Antibody side chains against an Actinomycetota toxin

A surface that mixes acidic, basic and oily side chains poses an awkward chemical problem. Covering its hydrophobic parts can favor binding, but doing so may strip water from neighboring charges, which then need new partners. The site considered here, on the toxin component of a toxin-antitoxin system from Actinomycetota, is such a surface.

The target sequence: MKIHESARKHGVADEDIVHAIDHALVIDDIGEEPDRWLVLGPDRAANMLEVVVLTTVEGTQLAIHAMRMRPAYEQLLRS

The starting antibody Fv: VH: QVQLVQSGAEVKKPGSSVKVSCKASGYTFGKSAMSWVRQAPGQGLEWMGRIELYFGSINYAQKFQGRVTITADKSTSTAYMELSSLRSEDTAVYYCARPYTDDDLSTDLAYWGQGTTVTVSS VL: QSVLTQPPSASGTPGQRVTISCSGSSSNSRRLILNWYQQLPGTAPKLLIYDNSERPRGVPDRFSGSKSGTSASLAISGLQSEDEADYYCAAYDLRLPVTVFGGGIKLTVL

Backbone model:
Amino acid sequence: MKIHESARKHGVADEDIVHAIDHALVIDDIGEEPDRWLVLGPDRAANMLEVVVLTTVEGTQLAIHAMRMRPAYEQLLRS
Amino acid sequence: QVQLVQSGAEVKKPGSSVKVSCKASGYTFGKSAMSWVRQAPGQGLEWMGRIELYFGSINYAQKFQGRVTITADKSTSTAYMELSSLRSEDTAVYYCARPYTDDDLSTDLAYWGQGTTVTVSS
Amino acid sequence: QSVLTQPPSASGTPGQRVTISCSGSSSNSRRLILNWYQQLPGTAPKLLIYDNSERPRGVPDRFSGSKSGTSASLAISGLQSEDEADYYCAAYDLRLPVTVFGGGIKLTVL
Repeated sequence: MKIHESARKHGVADEDIVHAIDHALVIDDIGEEPDRWLVLGPDRAANMLEVVVLTTVEGTQLAIHAMRMRPAYEQLLRS
Repeated sequence: QVQLVQSGAEVKKPGSSVKVSCKASGYTFGKSAMSWVRQAPGQGLEWMGRIELYFGSINYAQKFQGRVTITADKSTSTAYMELSSLRSEDTAVYYCARPYTDDDLSTDLAYWGQGTTVTVSS
Repeated sequence: QSVLTQPPSASGTPGQRVTISCSGSSSNSRRLILNWYQQLPGTAPKLLIYDNSERPRGVPDRFSGSKSGTSASLAISGLQSEDEADYYCAAYDLRLPVTVFGGGIKLTVL
């Protein structure tokens, strides 16, 4: 997992970004070329984060966005 | 205070192209997004496309794919929309707009430019 | 492209509550983010509701937004003559990812 500077724009620590990805409750496909994933998962203090991750053609995962989960994304937590 | 100031009105012939500018101030341009919306006389709003400025992703409405190009110059805090192969149906007011939350993945349109009238006369 | 359907017009009387609807067809309703705009004649649109139900600063709480499945509603309580305007819904689809505006609805205050 690599973390792009754009993922830090809202002040989420790298360790919390990784924690949210590792403990994801939702991983949703939100685009292609490259593959783009919306990840909803907790930070180390159990606050829900939204994280966007790209998978490059080489298979490298790159986080490009992270912040406190917006309430609108709660609809994705309901199955 | 967020401001979006667009270039002036244009009159174009069919088959030509137009490039509208949108100069931003009052926020960090490179960490946000910019969308382009048009409105033909007496008609509704029509979304054209959006640029995510921090990472650089660009998405277009299918109707404009192949004719519209959205770009930005971070050093001048200016977004551009270029529409090619103009037709009379492209006569409209063209707006730039950015989201309420200062984030490049936000999708609402809270702050609007003043609009640029483009007239395509046959 | 996705299509958002709005009735062409609605009306209400001062002091009443009016609900303006917006509907689309999509099996991916959980991926849709809805926004609402007010447009007065000769002006740029004004954001009323973003992220399904959030109000930006300066928008009165008599405006409220809700979403259920592929349907969204804008409610205006305590209707005022100044609320006479065109109202647009817009949907962002996380997967596509594009925005589509509804056709707009003219609200008349009688």

All structures and binding effects described here are computed predictions, not experimental findings. Each round ranks a variant against the running best, initially the starting design. Numbering runs sequentially along each chain, without an antibody numbering scheme.

Problem: In round 1, does heavy-chain Y54→N raise, lower or preserve binding?

Solution: It raises predicted binding and is carried forward. The CDR-H2 tyrosine rests against target E5, S6 and K9, whereas asparagine only grazes S6. Contacts shift elsewhere too: light-chain D51 gains a salt bridge to target R70, while heavy-chain D104 loses one to target K9. The benefit may come from this wider adjustment.

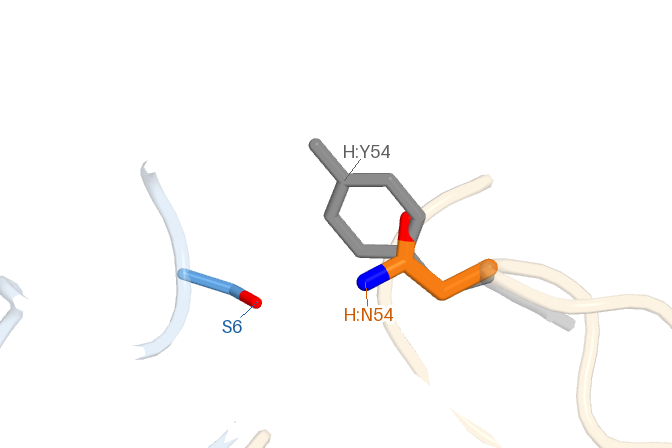
Heavy-chain Y54→N near target S6, with the old binder laid onto the new pose, the old side chain gray, the new orange and the target blue. The close-ups each come from a single predicted structure, whose polar contacts are dashed; the description keeps to bonds found in a majority of the models.

Problem: If I introduce light-chain R95→L in round 2, does binding go down?

Solution: Yes, predicted binding drops, so arginine stays. This CDR-L3 residue trades a salt bridge with target D29 for packing against target D28, which loses its own bridge to light-chain R31. Leucine probably makes a poor neighbor for these acids.

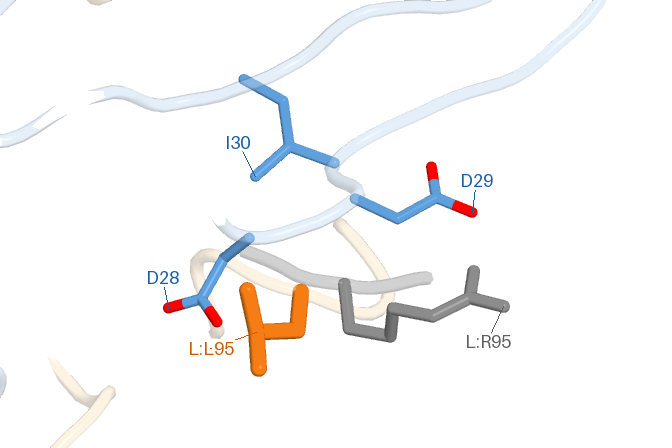
Light-chain R95→L beside target D28, D29 and I30.

Problem: Is round 3, heavy-chain D103→T with light-chain R30→S, an improvement?

Solution: No, it is a large predicted regression, and neither mutation is kept. The CDR-H3 aspartate hydrogen-bonds to target H10 and H65, and the CDR-L1 arginine to target Q75 and the R78 backbone. The variant cannot be placed reliably on the target, so its contacts are unknown, as is each mutation's share of the loss.

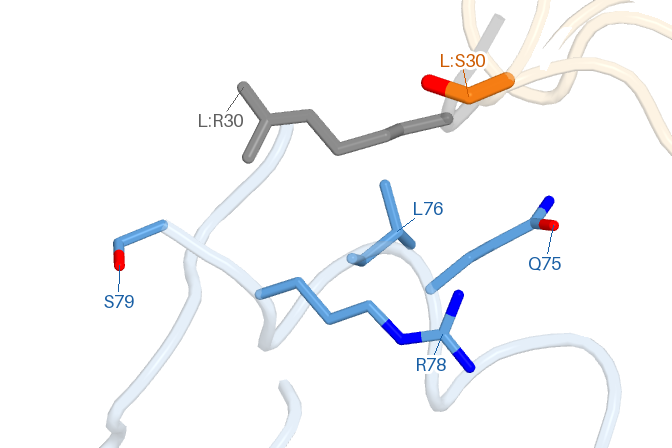
Light-chain R30→S, laid onto the earlier design's pose, near target Q75, L76, R78 and S79.

Problem: Which direction does binding move with heavy-chain D104→P in round 4?

Solution: Upward, in the model, and proline joins the running best. Aspartate lies against target I64, while proline contacts both I64 and H65. The neighboring heavy-chain L105 loses its contact with target H65 but gains a backbone hydrogen bond to target Y73. Proline may help by stiffening CDR-H3 and removing a charge from a hydrophobic spot.

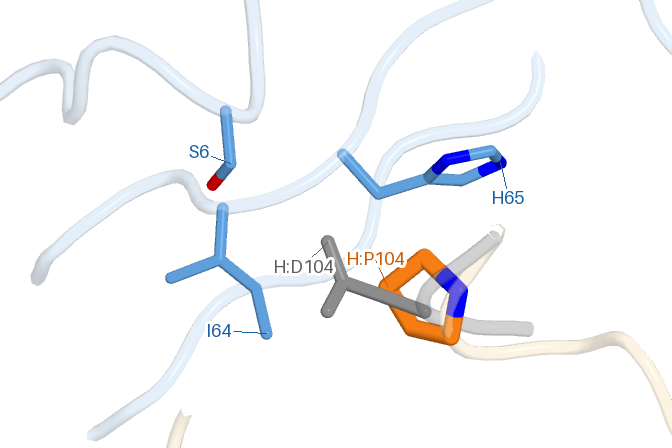
Heavy-chain D104→P with target S6, I64 and H65.

Problem: Does light-chain D51→Q, in round 5, raise, lower or preserve binding?

Solution: It preserves predicted binding, and aspartate stays. A CDR-L2 salt bridge to target R70 gives way to packing against target R70, A72 and Y73, plus a hydrogen bond to that tyrosine. The neutral amide's contacts appear to compensate for the lost charge pair.

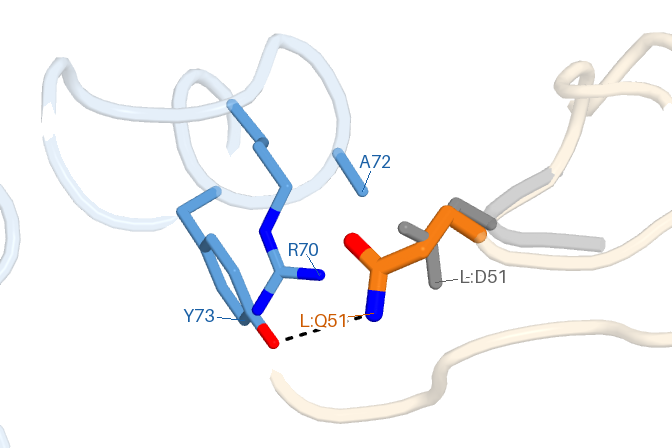
Light-chain D51→Q beside target R70, A72 and Y73.

Problem: If I introduce light-chain R95→L in round 6, now alongside heavy-chain P104, does binding go down?

Solution: Yes, it is again predicted to drop, and the mutation is set aside. Here arginine only brushes target D29 and I30, and leucine again settles against target D28. A broken salt bridge cannot explain this result, though longer-range attraction between arginine and the acidic patch could account for both rounds.

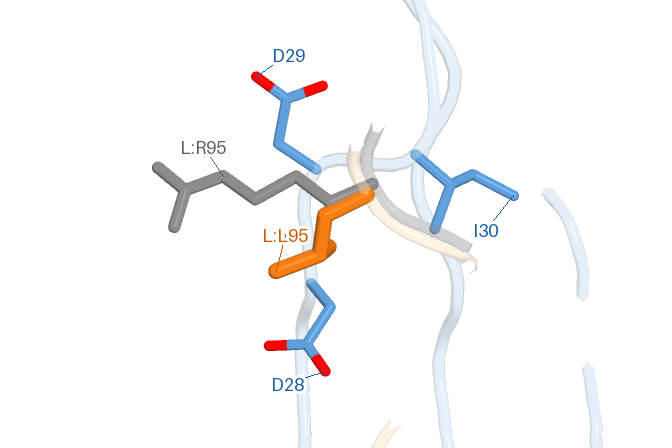
Light-chain R95→L near target D28, D29 and I30.

Problem: Does round 7, light-chain R95→I with light-chain P97→E, improve binding?

Solution: No, modelled binding is far worse, and the running best stands. Both new CDR-L3 side chains press against target I30, which their predecessors only graze, and glutamate forms a salt bridge with target R36. These added contacts do not explain the loss. A more negative loop near target D28 and D29 might, but neither mutation is tested alone.

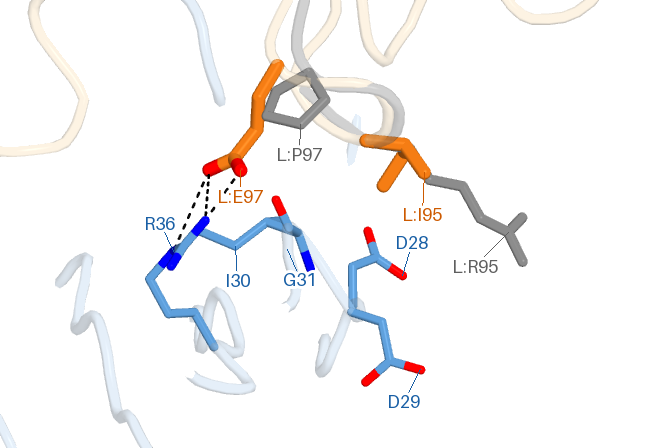
Light-chain R95→I and P97→E with target D28, D29, I30 and R36.

Problem: Which way does binding move in round 8, with heavy-chain D103→Y and P104→H?

Solution: Downward, by prediction, so both are dropped. Aspartate has a salt bridge to target K9 and a hydrogen bond to target H10, while tyrosine offers only packing against target H10 and M67. Histidine keeps proline's partners and adds target V52 and R70. The lost polar pairing, a looser CDR-H3, or both may outweigh the extra contact.

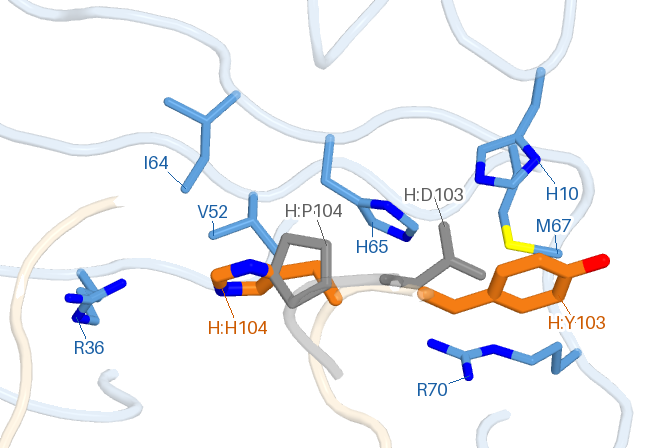
Heavy-chain D103→Y and P104→H among target H10, V52, I64, H65, M67 and R70.

Problem: In round 9, do heavy-chain N54→Y and S57→G raise, lower or preserve binding?

Solution: They raise predicted binding, and both are carried forward. Where asparagine skims target S6, the restored tyrosine leans on target H4. Glycine, like serine, makes only glancing contact with target R36, and also brushes target E33. Since round 1 favors asparagine over tyrosine, glycine may let CDR-H2 settle differently, although its effect is not isolated.

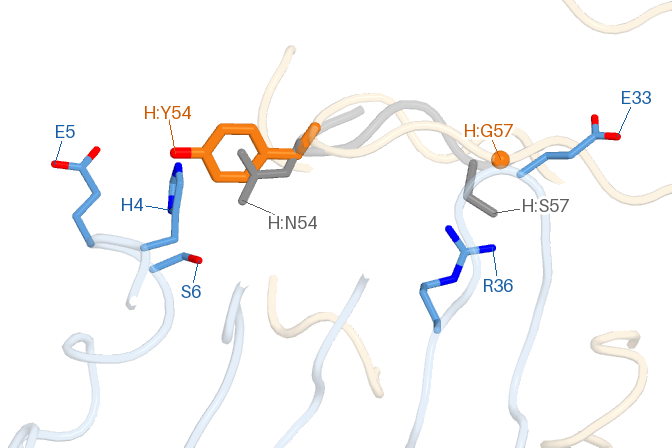
Heavy-chain N54→Y and S57→G with target H4, S6, E33 and R36.

Problem: If I introduce heavy-chain F55→S and D102→W in round 10, does binding go down?

Solution: Yes, computed binding falls steeply, and neither is kept. The CDR-H2 phenylalanine covers target H4, S6, L54 and I64, whereas serine scarcely reaches target P34, R36 and L54. In CDR-H3, tryptophan turns a faint contact with target K9 into packing and a backbone hydrogen bond. Losing the aromatic cover is a plausible cause, but tryptophan could contribute.

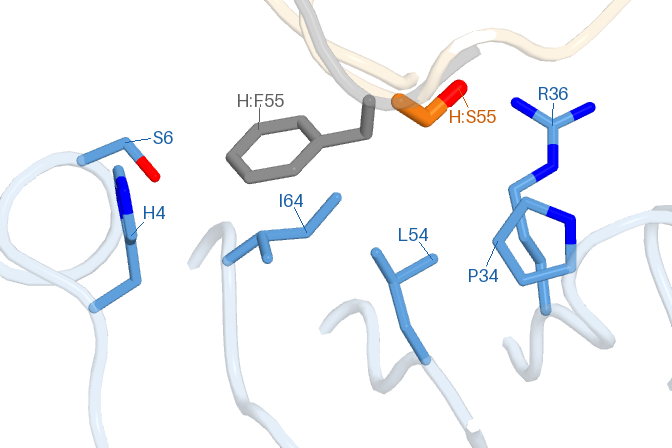
Heavy-chain F55→S among target H4, S6, P34, R36, L54 and I64.

Problem: Is light-chain R31→M, in round 11, an improvement?

Solution: No, predicted binding is about the same, so arginine remains. Methionine packs against target D28 and L76, which arginine only skirts. Elsewhere in CDR-L1, light-chain R30 swaps its hydrogen bond to target R78 for a salt bridge with target D28, and light-chain I33 loses its packing against target Y73. Gains and losses seem to cancel.

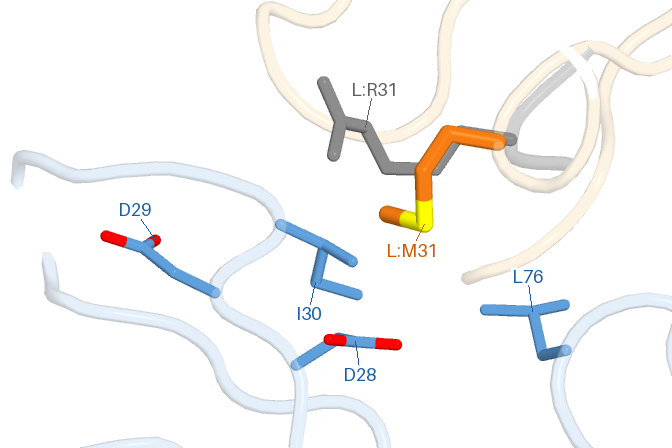
Light-chain R31→M beside target D28, D29, I30 and L76.

Problem: Which direction does binding move with heavy-chain Y54→N and light-chain R31→N in round 12?

Solution: Nowhere; the prediction stays roughly flat, and the running best is unchanged. The heavy-chain asparagine gives up tyrosine's contact with target H4 and finds no steady partner. The light-chain asparagine, like arginine, just grazes target Q75 and L76. Both positions appear tolerant in this setting.

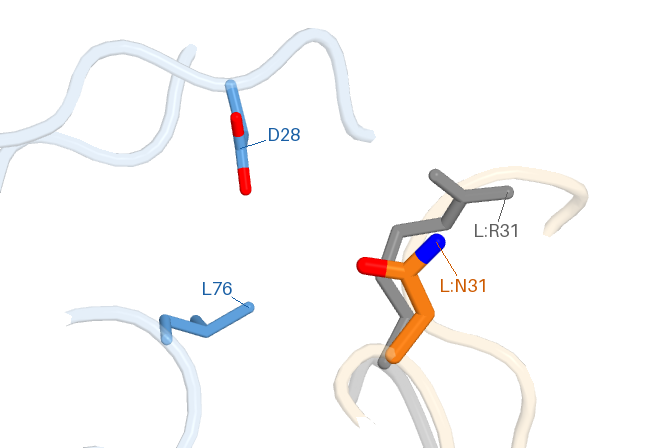
Light-chain R31→N near target D28 and L76.

Problem: In round 13, does light-chain I33→N raise, lower or preserve binding?

Solution: It lowers predicted binding sharply, so isoleucine stays. This CDR-L1 side chain nestles against A72 and Y73 on a target helix, and asparagine replaces that packing with a hydrogen bond to the tyrosine. The two are similar in size, which suggests that hydrophobic character matters: the new bond probably cannot repay the cost of pulling an amide out of water.

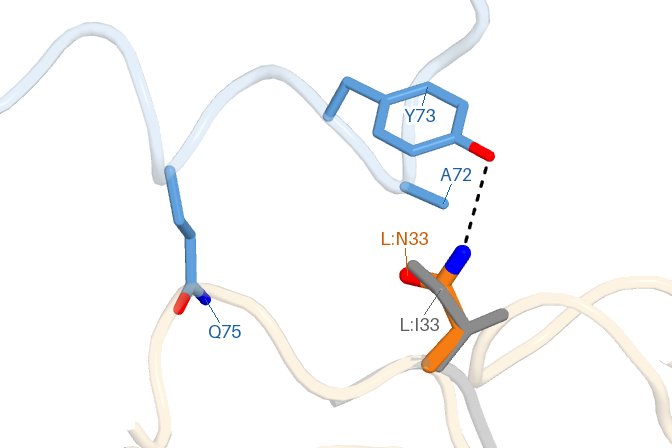
Light-chain I33→N beside target A72, Y73 and Q75.

Problem: If I introduce heavy-chain G57→K and L105→W in round 14, does binding go down?

Solution: Yes, it drops heavily in the model, and both are discarded. Unlike glycine, lysine lies along target R36 and hydrogen-bonds to the target E32 backbone. Tryptophan keeps leucine's partners, target V52 and Y73, and adds I30, L38 and H65. However, heavy-chain F55, G56 and P104 lose contacts with target L54, R36 and I64, respectively. Extra bulk at either position may unseat these neighbors.

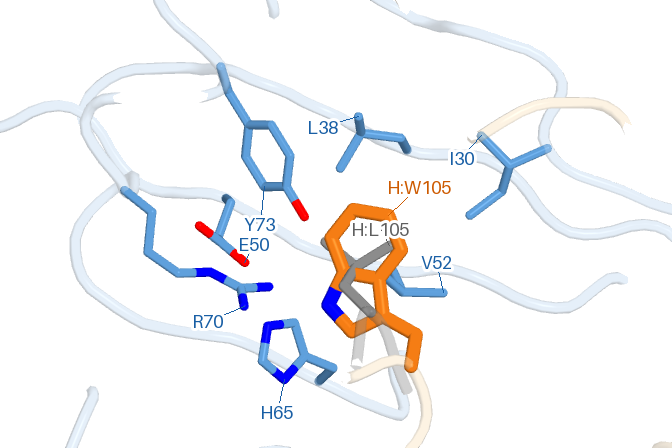
Heavy-chain L105→W among target I30, L38, V52, H65 and Y73.

Problem: Does heavy-chain Y54→E, in round 15, improve binding?

Solution: No, expected binding is neither better nor worse, and tyrosine stays. Glutamate hardly reaches target H4, where the ring rests. As in round 12, that packing seems dispensable.

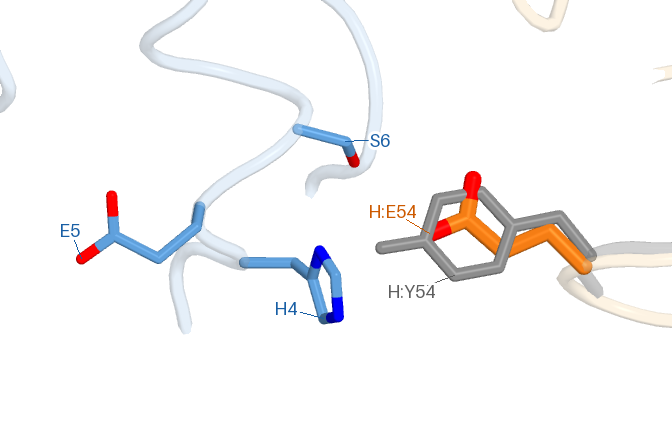
Heavy-chain Y54→E near target H4, E5 and S6.

The overall best is the round 9 design, which ranks far above the start in predicted binding and has a confidently modelled interface. It differs from the start only by heavy-chain S57→G and D104→P.

Its sequence: VH: QVQLVQSGAEVKKPGSSVKVSCKASGYTFGKSAMSWVRQAPGQGLEWMGRIELYFGGINYAQKFQGRVTITADKSTSTAYMELSSLRSEDTAVYYCARPYTDDPLSTDLAYWGQGTTVTVSS VL: QSVLTQPPSASGTPGQRVTISCSGSSSNSRRLILNWYQQLPGTAPKLLIYDNSERPRGVPDRFSGSKSGTSASLAISGLQSEDEADYYCAAYDLRLPVTVFGGGIKLTVL

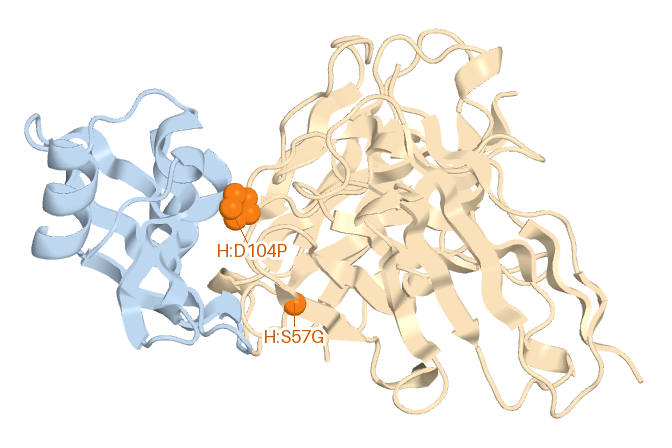
The whole final complex, with the target pale blue, the binder pale orange and the side chains that differ from the start as orange spheres.

For this target, the predictions favor well-fitted hydrophobic contacts flanked by matching charges. Single mutations give the clearest support to a nonpolar light-chain I33 against target A72 and Y73, a rigid heavy-chain P104 against target I64 and H65, and a positive light-chain R95 near target D29.

Paired mutations more tentatively favor an aromatic heavy-chain F55 over target L54 and I64, a small heavy-chain G57, an acidic heavy-chain D103 facing target K9 and H10, a medium-sized heavy-chain L105 on target V52 and Y73, and a hydrogen-bonding light-chain R30 near target Q75 and R78. Heavy-chain 54 (alongside G57) and light-chain 31 and 51 tolerate the replacements tried.

The predictions disfavor putting a polar group in place of the packing on target A72 and Y73, removing positive charge from CDR-L3, and adding bulk at heavy-chain 57 and 105 together, even when such changes create new contacts.